Biochemist: A tryptophan sits on a short strand near the start of our target, the bacterial plasmid stabilization protein ParE. How does the nanobody meet that site?

The target is: MARYWLSAAAQADIIDILARTQERFGVDARHRYEALIVAAIRDIAENPIRPGAPERPELGAGTRSWHLRHSRDRARTDTGTVRRPRHLIVFRTNASDIVEIGRVLHDAMELARHRPTESDWS

The starting nanobody is: EVQLVESGGGVVQPGGSLRLSCAASGFTFSLYDMYWYRQAAGIERELIASISRSGSTNYVDSVKGRFTISRDNSENTMYLQMNSLRAEDTGLYYCATEYILLNPNELVWGQGTLVTVSS

Structural biologist: Its CDR3 loop lies between the target's Trp5 strand and neighbouring helices, while CDR1 meets the helix carrying Glu34. Numbering is sequential along each chain, not an antibody scheme. All structures and binding changes here are computed, not measured.

Biochemist: Replacements are always in the nanobody, and the residues they touch are ParE's. In T28V+N105Q, the old Thr28 hydrogen-bonds to Glu34, and Asn105 in CDR3 has no steady partner. What's the likely effect?

Structural biologist: Likely a large gain in binding, making this the incumbent on which we build. Val28 keeps a backbone hydrogen bond to Glu34 and rests against it and His31. Gln105 stays free, so the added packing is the plausible cause, though it isn't isolated.

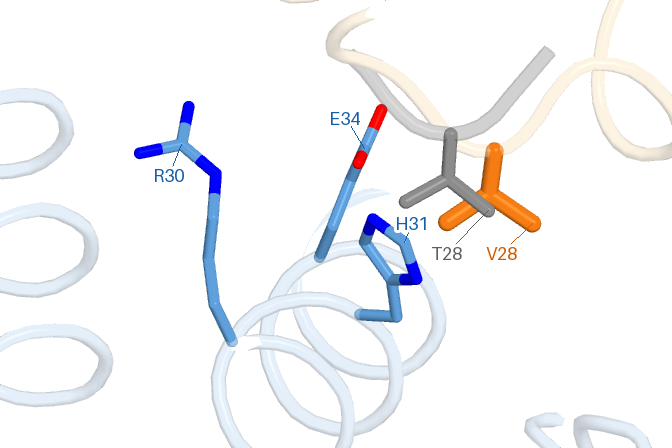
T28V beside target Arg30, His31 and Glu34, with the old side chain gray, the new orange and target residues blue. Throughout, dashed lines are the polar contacts of just the one model drawn; the text follows the consensus of the predictions, so the two can differ.

Biochemist: Arg53 in CDR2 lies against Arg42, Ile100 against Tyr4, Val38 and Ile41, and Pro104 against Tyr4. Does R53I+I100R+P104G bind more or less avidly than the incumbent?

Structural biologist: Far less avidly, by prediction, with no reliable pose. Putting a charge into Ile100's greasy site may contribute.

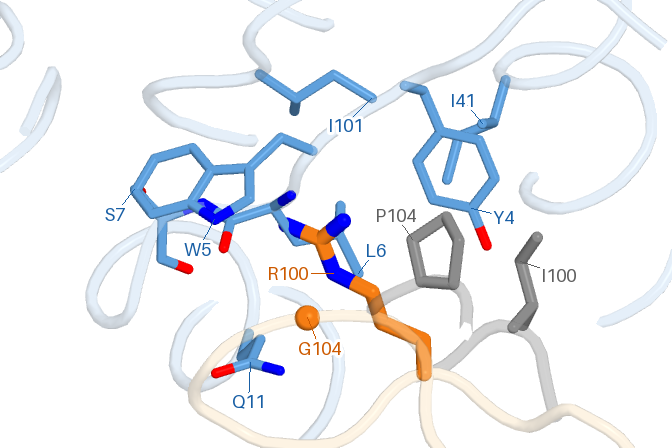
I100R and P104G, overlaid on the earlier pose, near target Tyr4 and Ile41.

Biochemist: After V28T+R53Y, which alters the contacts with His31, Glu34 and Arg42, how well does it bind?

Structural biologist: Probably less well. Thr28 hydrogen-bonds to Glu34 but loses valine's packing, while Tyr53 still meets Arg42. Removing the like-charge pairing apparently doesn't compensate.

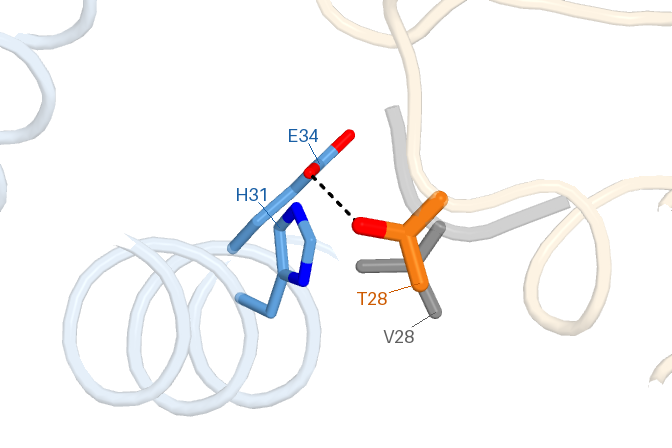
V28T beside target His31 and Glu34.

Biochemist: Leu31 covers Glu34, Ala35 and Val38, with a backbone bond to Arg42. What is expected of V28R+L31Y+P104Y?

Structural biologist: It is expected to diminish binding greatly, and no convincing arrangement emerges. The larger CDR1 side chains might crowd the helix.

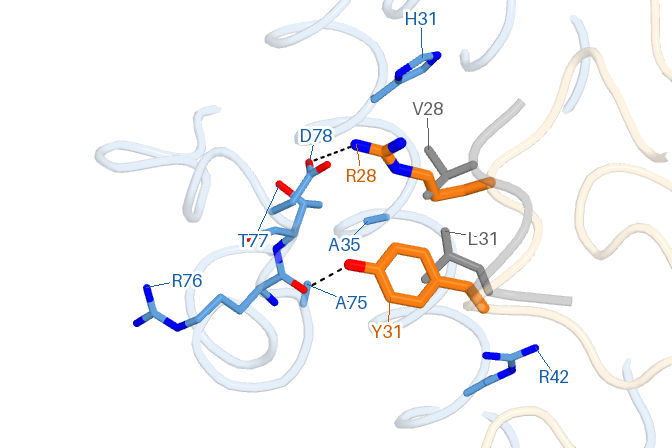
L31Y and V28R near target His31, Ala35 and Arg42.

Biochemist: Phe27 grazes Glu34, while Asn103 lies on Trp5 and Leu6, bonding to Leu6's backbone. With F27Y+L31W+N103Y, is binding tightened or loosened?

Structural biologist: Much loosened, by the look of the model, which cannot place this mutant reliably. Added bulk in both loops could be responsible.

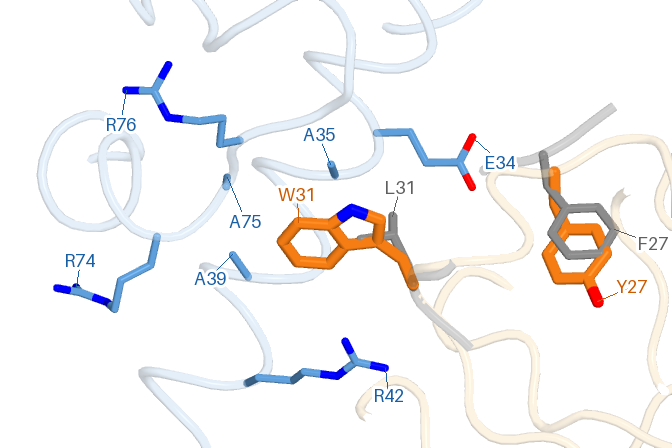
L31W and F27Y near target Glu34, Ala35 and Arg42.

Biochemist: What's the likely effect of L31I+I100V, where both old residues touch Val38?

Structural biologist: Likely no real change, so the incumbent stays. Both still reach Val38. Nanobody Val28 and Tyr32 lose their bonds to Glu34, while Gln105 gains Tyr4. Similar aliphatic side chains seem tolerated.

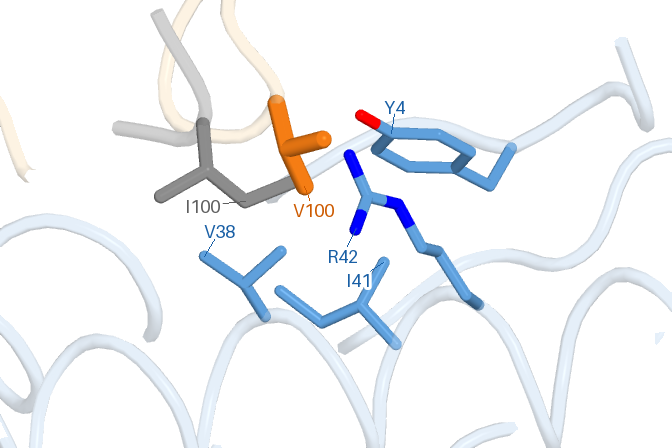
I100V among target Tyr4, Val38, Ile41 and Arg42.

Biochemist: R53G+N103F replaces the partners of Arg42 and of Trp5 and Leu6. More avid or less?

Structural biologist: Far less avid in the prediction, without a settled pose. Phenylalanine cannot make asparagine's side-chain hydrogen bond, which may matter.

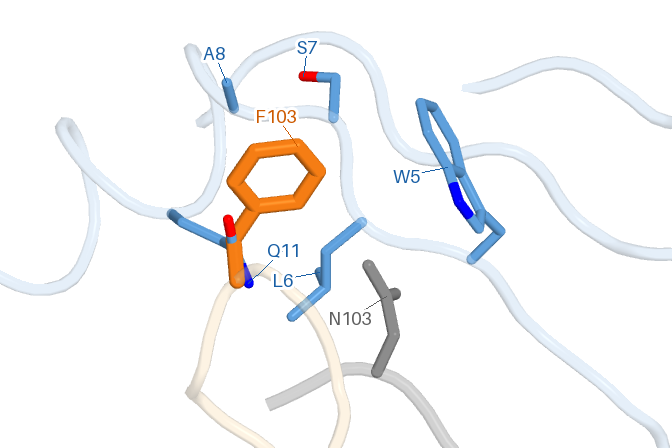
N103F, overlaid on the earlier pose, near target Trp5 and Leu6.

Biochemist: And after R53K+N103V, at those same contacts, how well does it bind?

Structural biologist: Probably far less well, again with uncertain placement. Lysine preserves the charge, so I suspect the loss of polar Asn103, without proof.

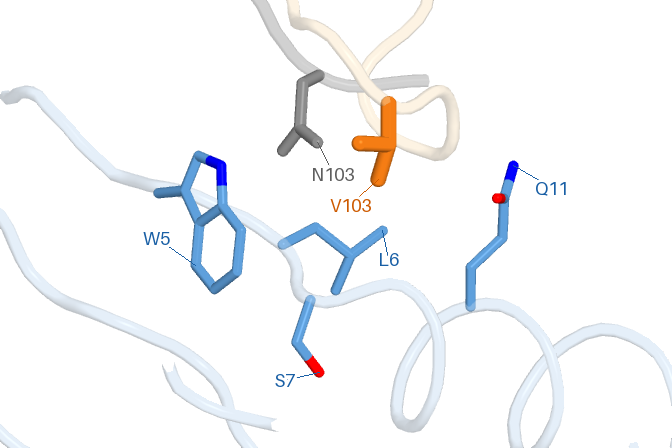
N103V near target Trp5, Leu6 and Gln11.

Biochemist: Gly26 skims Arg30, and Leu102 brushes Tyr4, Leu6 and Gln11. What should we expect from G26Q+L102R?

Structural biologist: Diminished binding is expected. Gln26 finds no lasting partner, and Arg102 only brushes Leu6 and Gln11. Nanobody Tyr32 loses Glu34 and Val38, perhaps with too little gained in return.

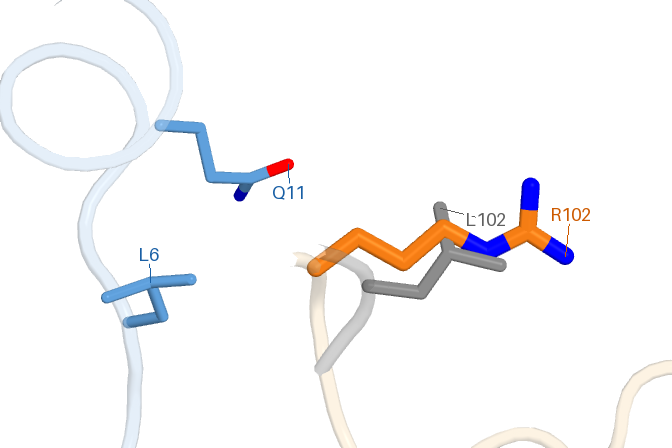
L102R beside target Leu6 and Gln11.

Biochemist: Does F27R+R53K+N103Y, at the contacts with Glu34, Arg42 and the strand, tighten or loosen binding?

Structural biologist: It loosens predicted binding sharply. There is no dependable pose to interpret, though Asn103's hydrogen bond may again be missed.

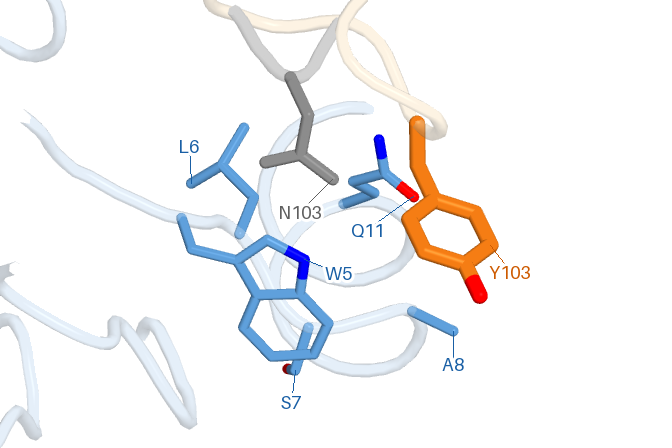
N103Y, overlaid on the earlier pose, near target Trp5, Leu6 and Gln11.

Biochemist: L31N+L102K replaces one leucine on the helix and one grazing the strand. The likely effect?

Structural biologist: Likely a loss. Asn31 keeps Ala35 and the backbone bond to Arg42 but leaves Glu34 and Val38, while Lys102 hardly reaches Leu6. Reduced hydrophobic cover could explain it.

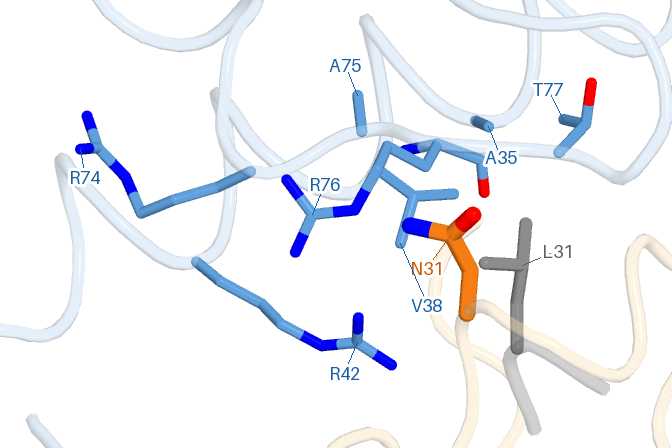
L31N near target Ala35, Val38 and Arg42.

Biochemist: Is R53H+I100P, at Arg42 and the Tyr4, Val38 and Ile41 patch, more or less avid?

Structural biologist: Far less avid, as modelled. His53 still meets Arg42, but Pro100 holds only Tyr4, and Val28 loses Glu34. Proline probably cannot bridge strand and helix as isoleucine does.

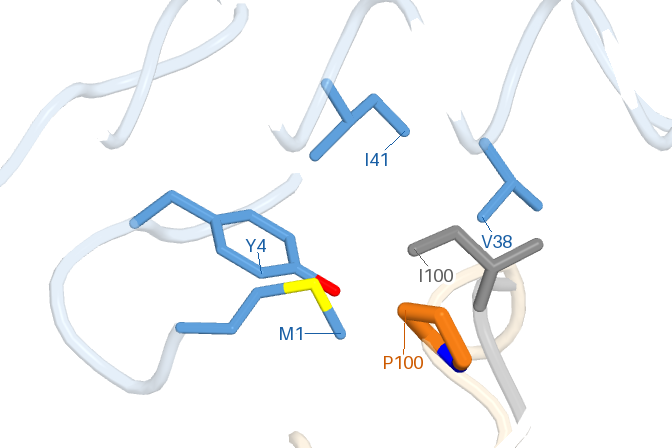
I100P among target Tyr4, Val38 and Ile41.

Biochemist: V28D+I100P+N103R changes the partners of Glu34, that patch and Leu6. How well does this mutant bind?

Structural biologist: Probably far less well, and its position is unresolved. Aspartate may repel Glu34, and proline is again suspect, but the three effects can't be separated.

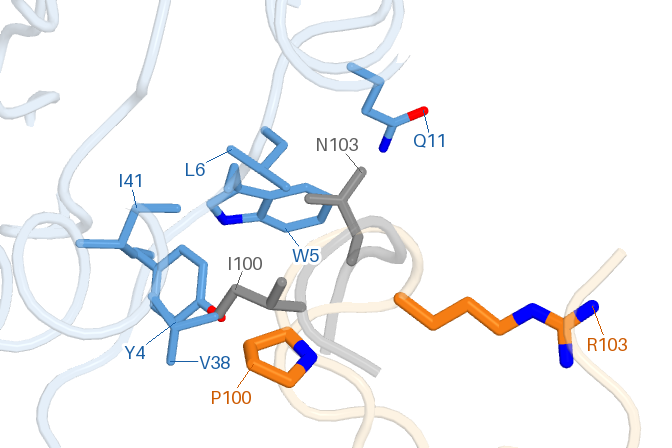
I100P and N103R near target Tyr4, Leu6 and Val38.

Biochemist: Leu101 rests on Ile14, Asn103 on Trp5 and Leu6, and Pro104 on Tyr4. What is expected of L101F+N103R+P104Y?

Structural biologist: It is expected to enhance binding, and becomes the incumbent. Phe101 contacts Ile14, Glu34, Ile37, Val38 and Ile41, with a backbone bond to Gln11. Arg103 hydrogen-bonds to Leu6's backbone, including through its own backbone, and lies along Ser7, Ala8 and Gln11. Tyr104 meets Trp5, and Gln105 now engages Arg3 and Tyr4, although CDR1 loses some contacts. The phenyl ring plausibly fills the space between helices better while polar groups secure the strand, but no replacement earns sole credit.

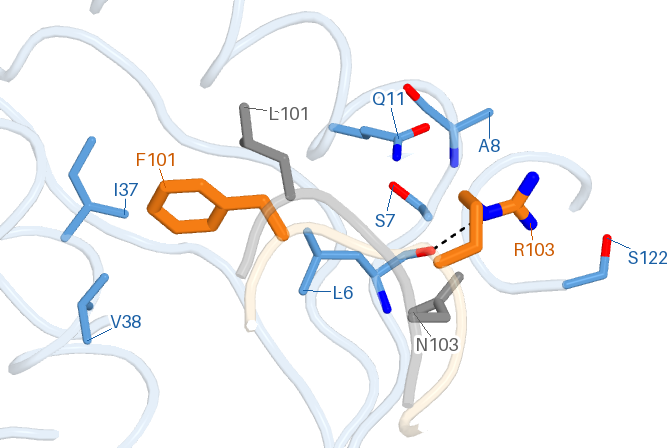
L101F and N103R near target Leu6, Gln11, Ile37 and Val38.

Biochemist: What's the likely effect of F101G+R103W+Q105I, at those new helix and strand contacts?

Structural biologist: Likely a large loss, with no trustworthy pose. Removing the ring and two polar side chains presumably weakens both grips.

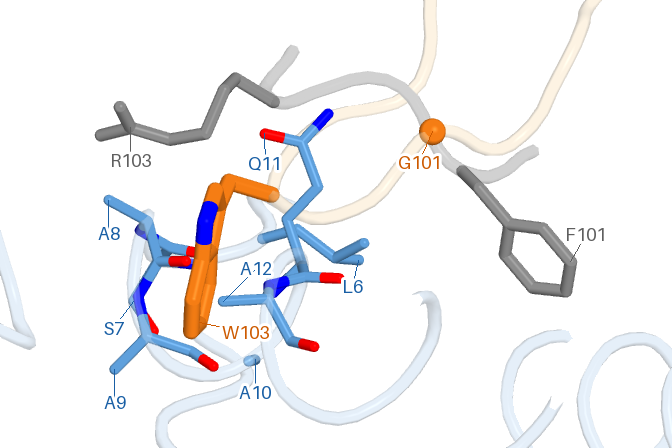
R103W and F101G, overlaid on the earlier pose, near target Leu6, Ala8 and Gln11.

Biochemist: Phe27 still grazes Glu34, Ile100 touches its patch plus Arg42, and Tyr104 touches Trp5. Does F27H+I100W+Y104I bind more or less avidly?

Structural biologist: Far less avidly, by prediction. His27 and Trp100 keep the same partners, but Ile104 scarcely reaches Trp5, and Leu31 loses its bond to Arg42. Tryptophan might strain the fit, though the contacts don't fully explain so large a drop.

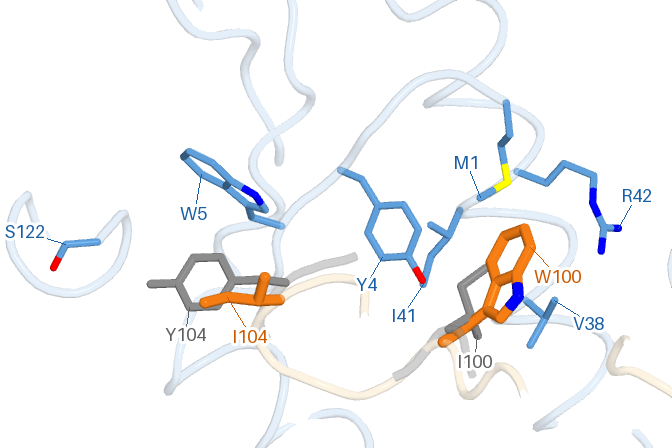
I100W and Y104I near target Tyr4, Trp5 and Arg42.

Biochemist: Val28 sits on His31 and Glu34, and Gln105 on Arg3 and Tyr4. With V28T+Q105N, tightened or loosened?

Structural biologist: Greatly loosened, as computed. Thr28 hydrogen-bonds to Glu34 without valine's packing. Asn105 bonds to the backbones of Ala2 and Tyr4 but leaves Arg3. Lost packing at either position may be the cost.

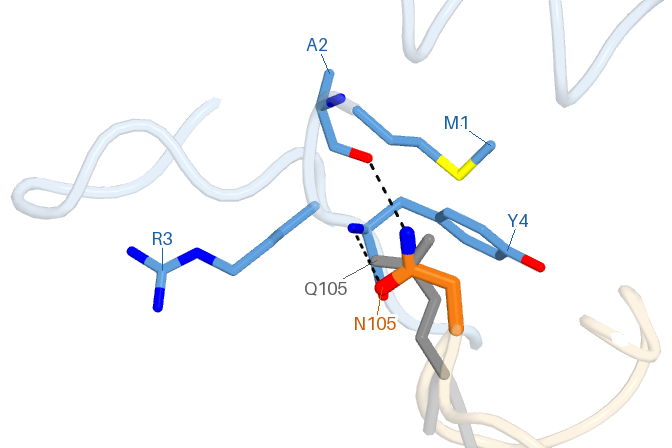
Q105N beside target Ala2, Arg3 and Tyr4.

Biochemist: Which design comes out best?

Structural biologist: The one carrying T28V+L101F+N103R+P104Y+N105Q, predicted to bind far better than the start, with a confidently modelled interface.

Its sequence is: EVQLVESGGGVVQPGGSLRLSCAASGFVFSLYDMYWYRQAAGIERELIASISRSGSTNYVDSVKGRFTISRDNSENTMYLQMNSLRAEDTGLYYCATEYIFLRYQELVWGQGTLVTVSS

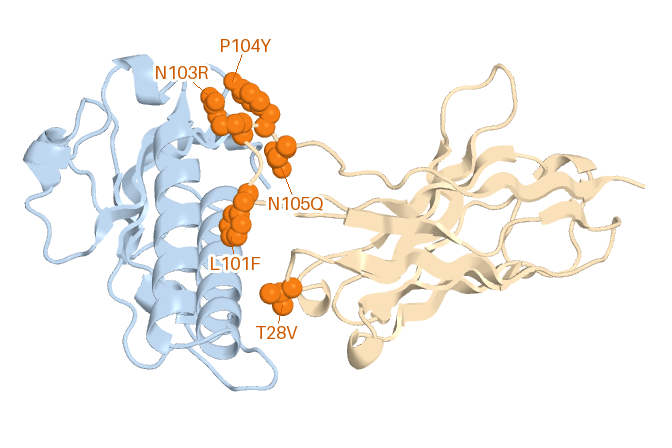
The final complex, with ParE pale blue, the nanobody pale orange and side chains differing from the start as orange spheres.

Biochemist: So what does this target want from a binder?

Structural biologist: Against ParE's helices, the predictions favor fitted hydrophobic side chains: valine at nanobody position 28, leucine or isoleucine at 31, isoleucine or valine at 100, and phenylalanine at 101. Along its strand, they favor hydrogen bonds to the backbone from Arg103 and Gln105, with Tyr104 against target Trp5. Nanobody Arg53 stays despite facing target Arg42, since every mutant replacing it fares worse, although it is never changed alone.

They disfavor threonine or charge at 28, large aromatics or asparagine at 31, proline, arginine or tryptophan at 100, and aromatics or valine at 103. All these preferences are inferred from combined replacements, so the evidence is firmer for the set than for any single position.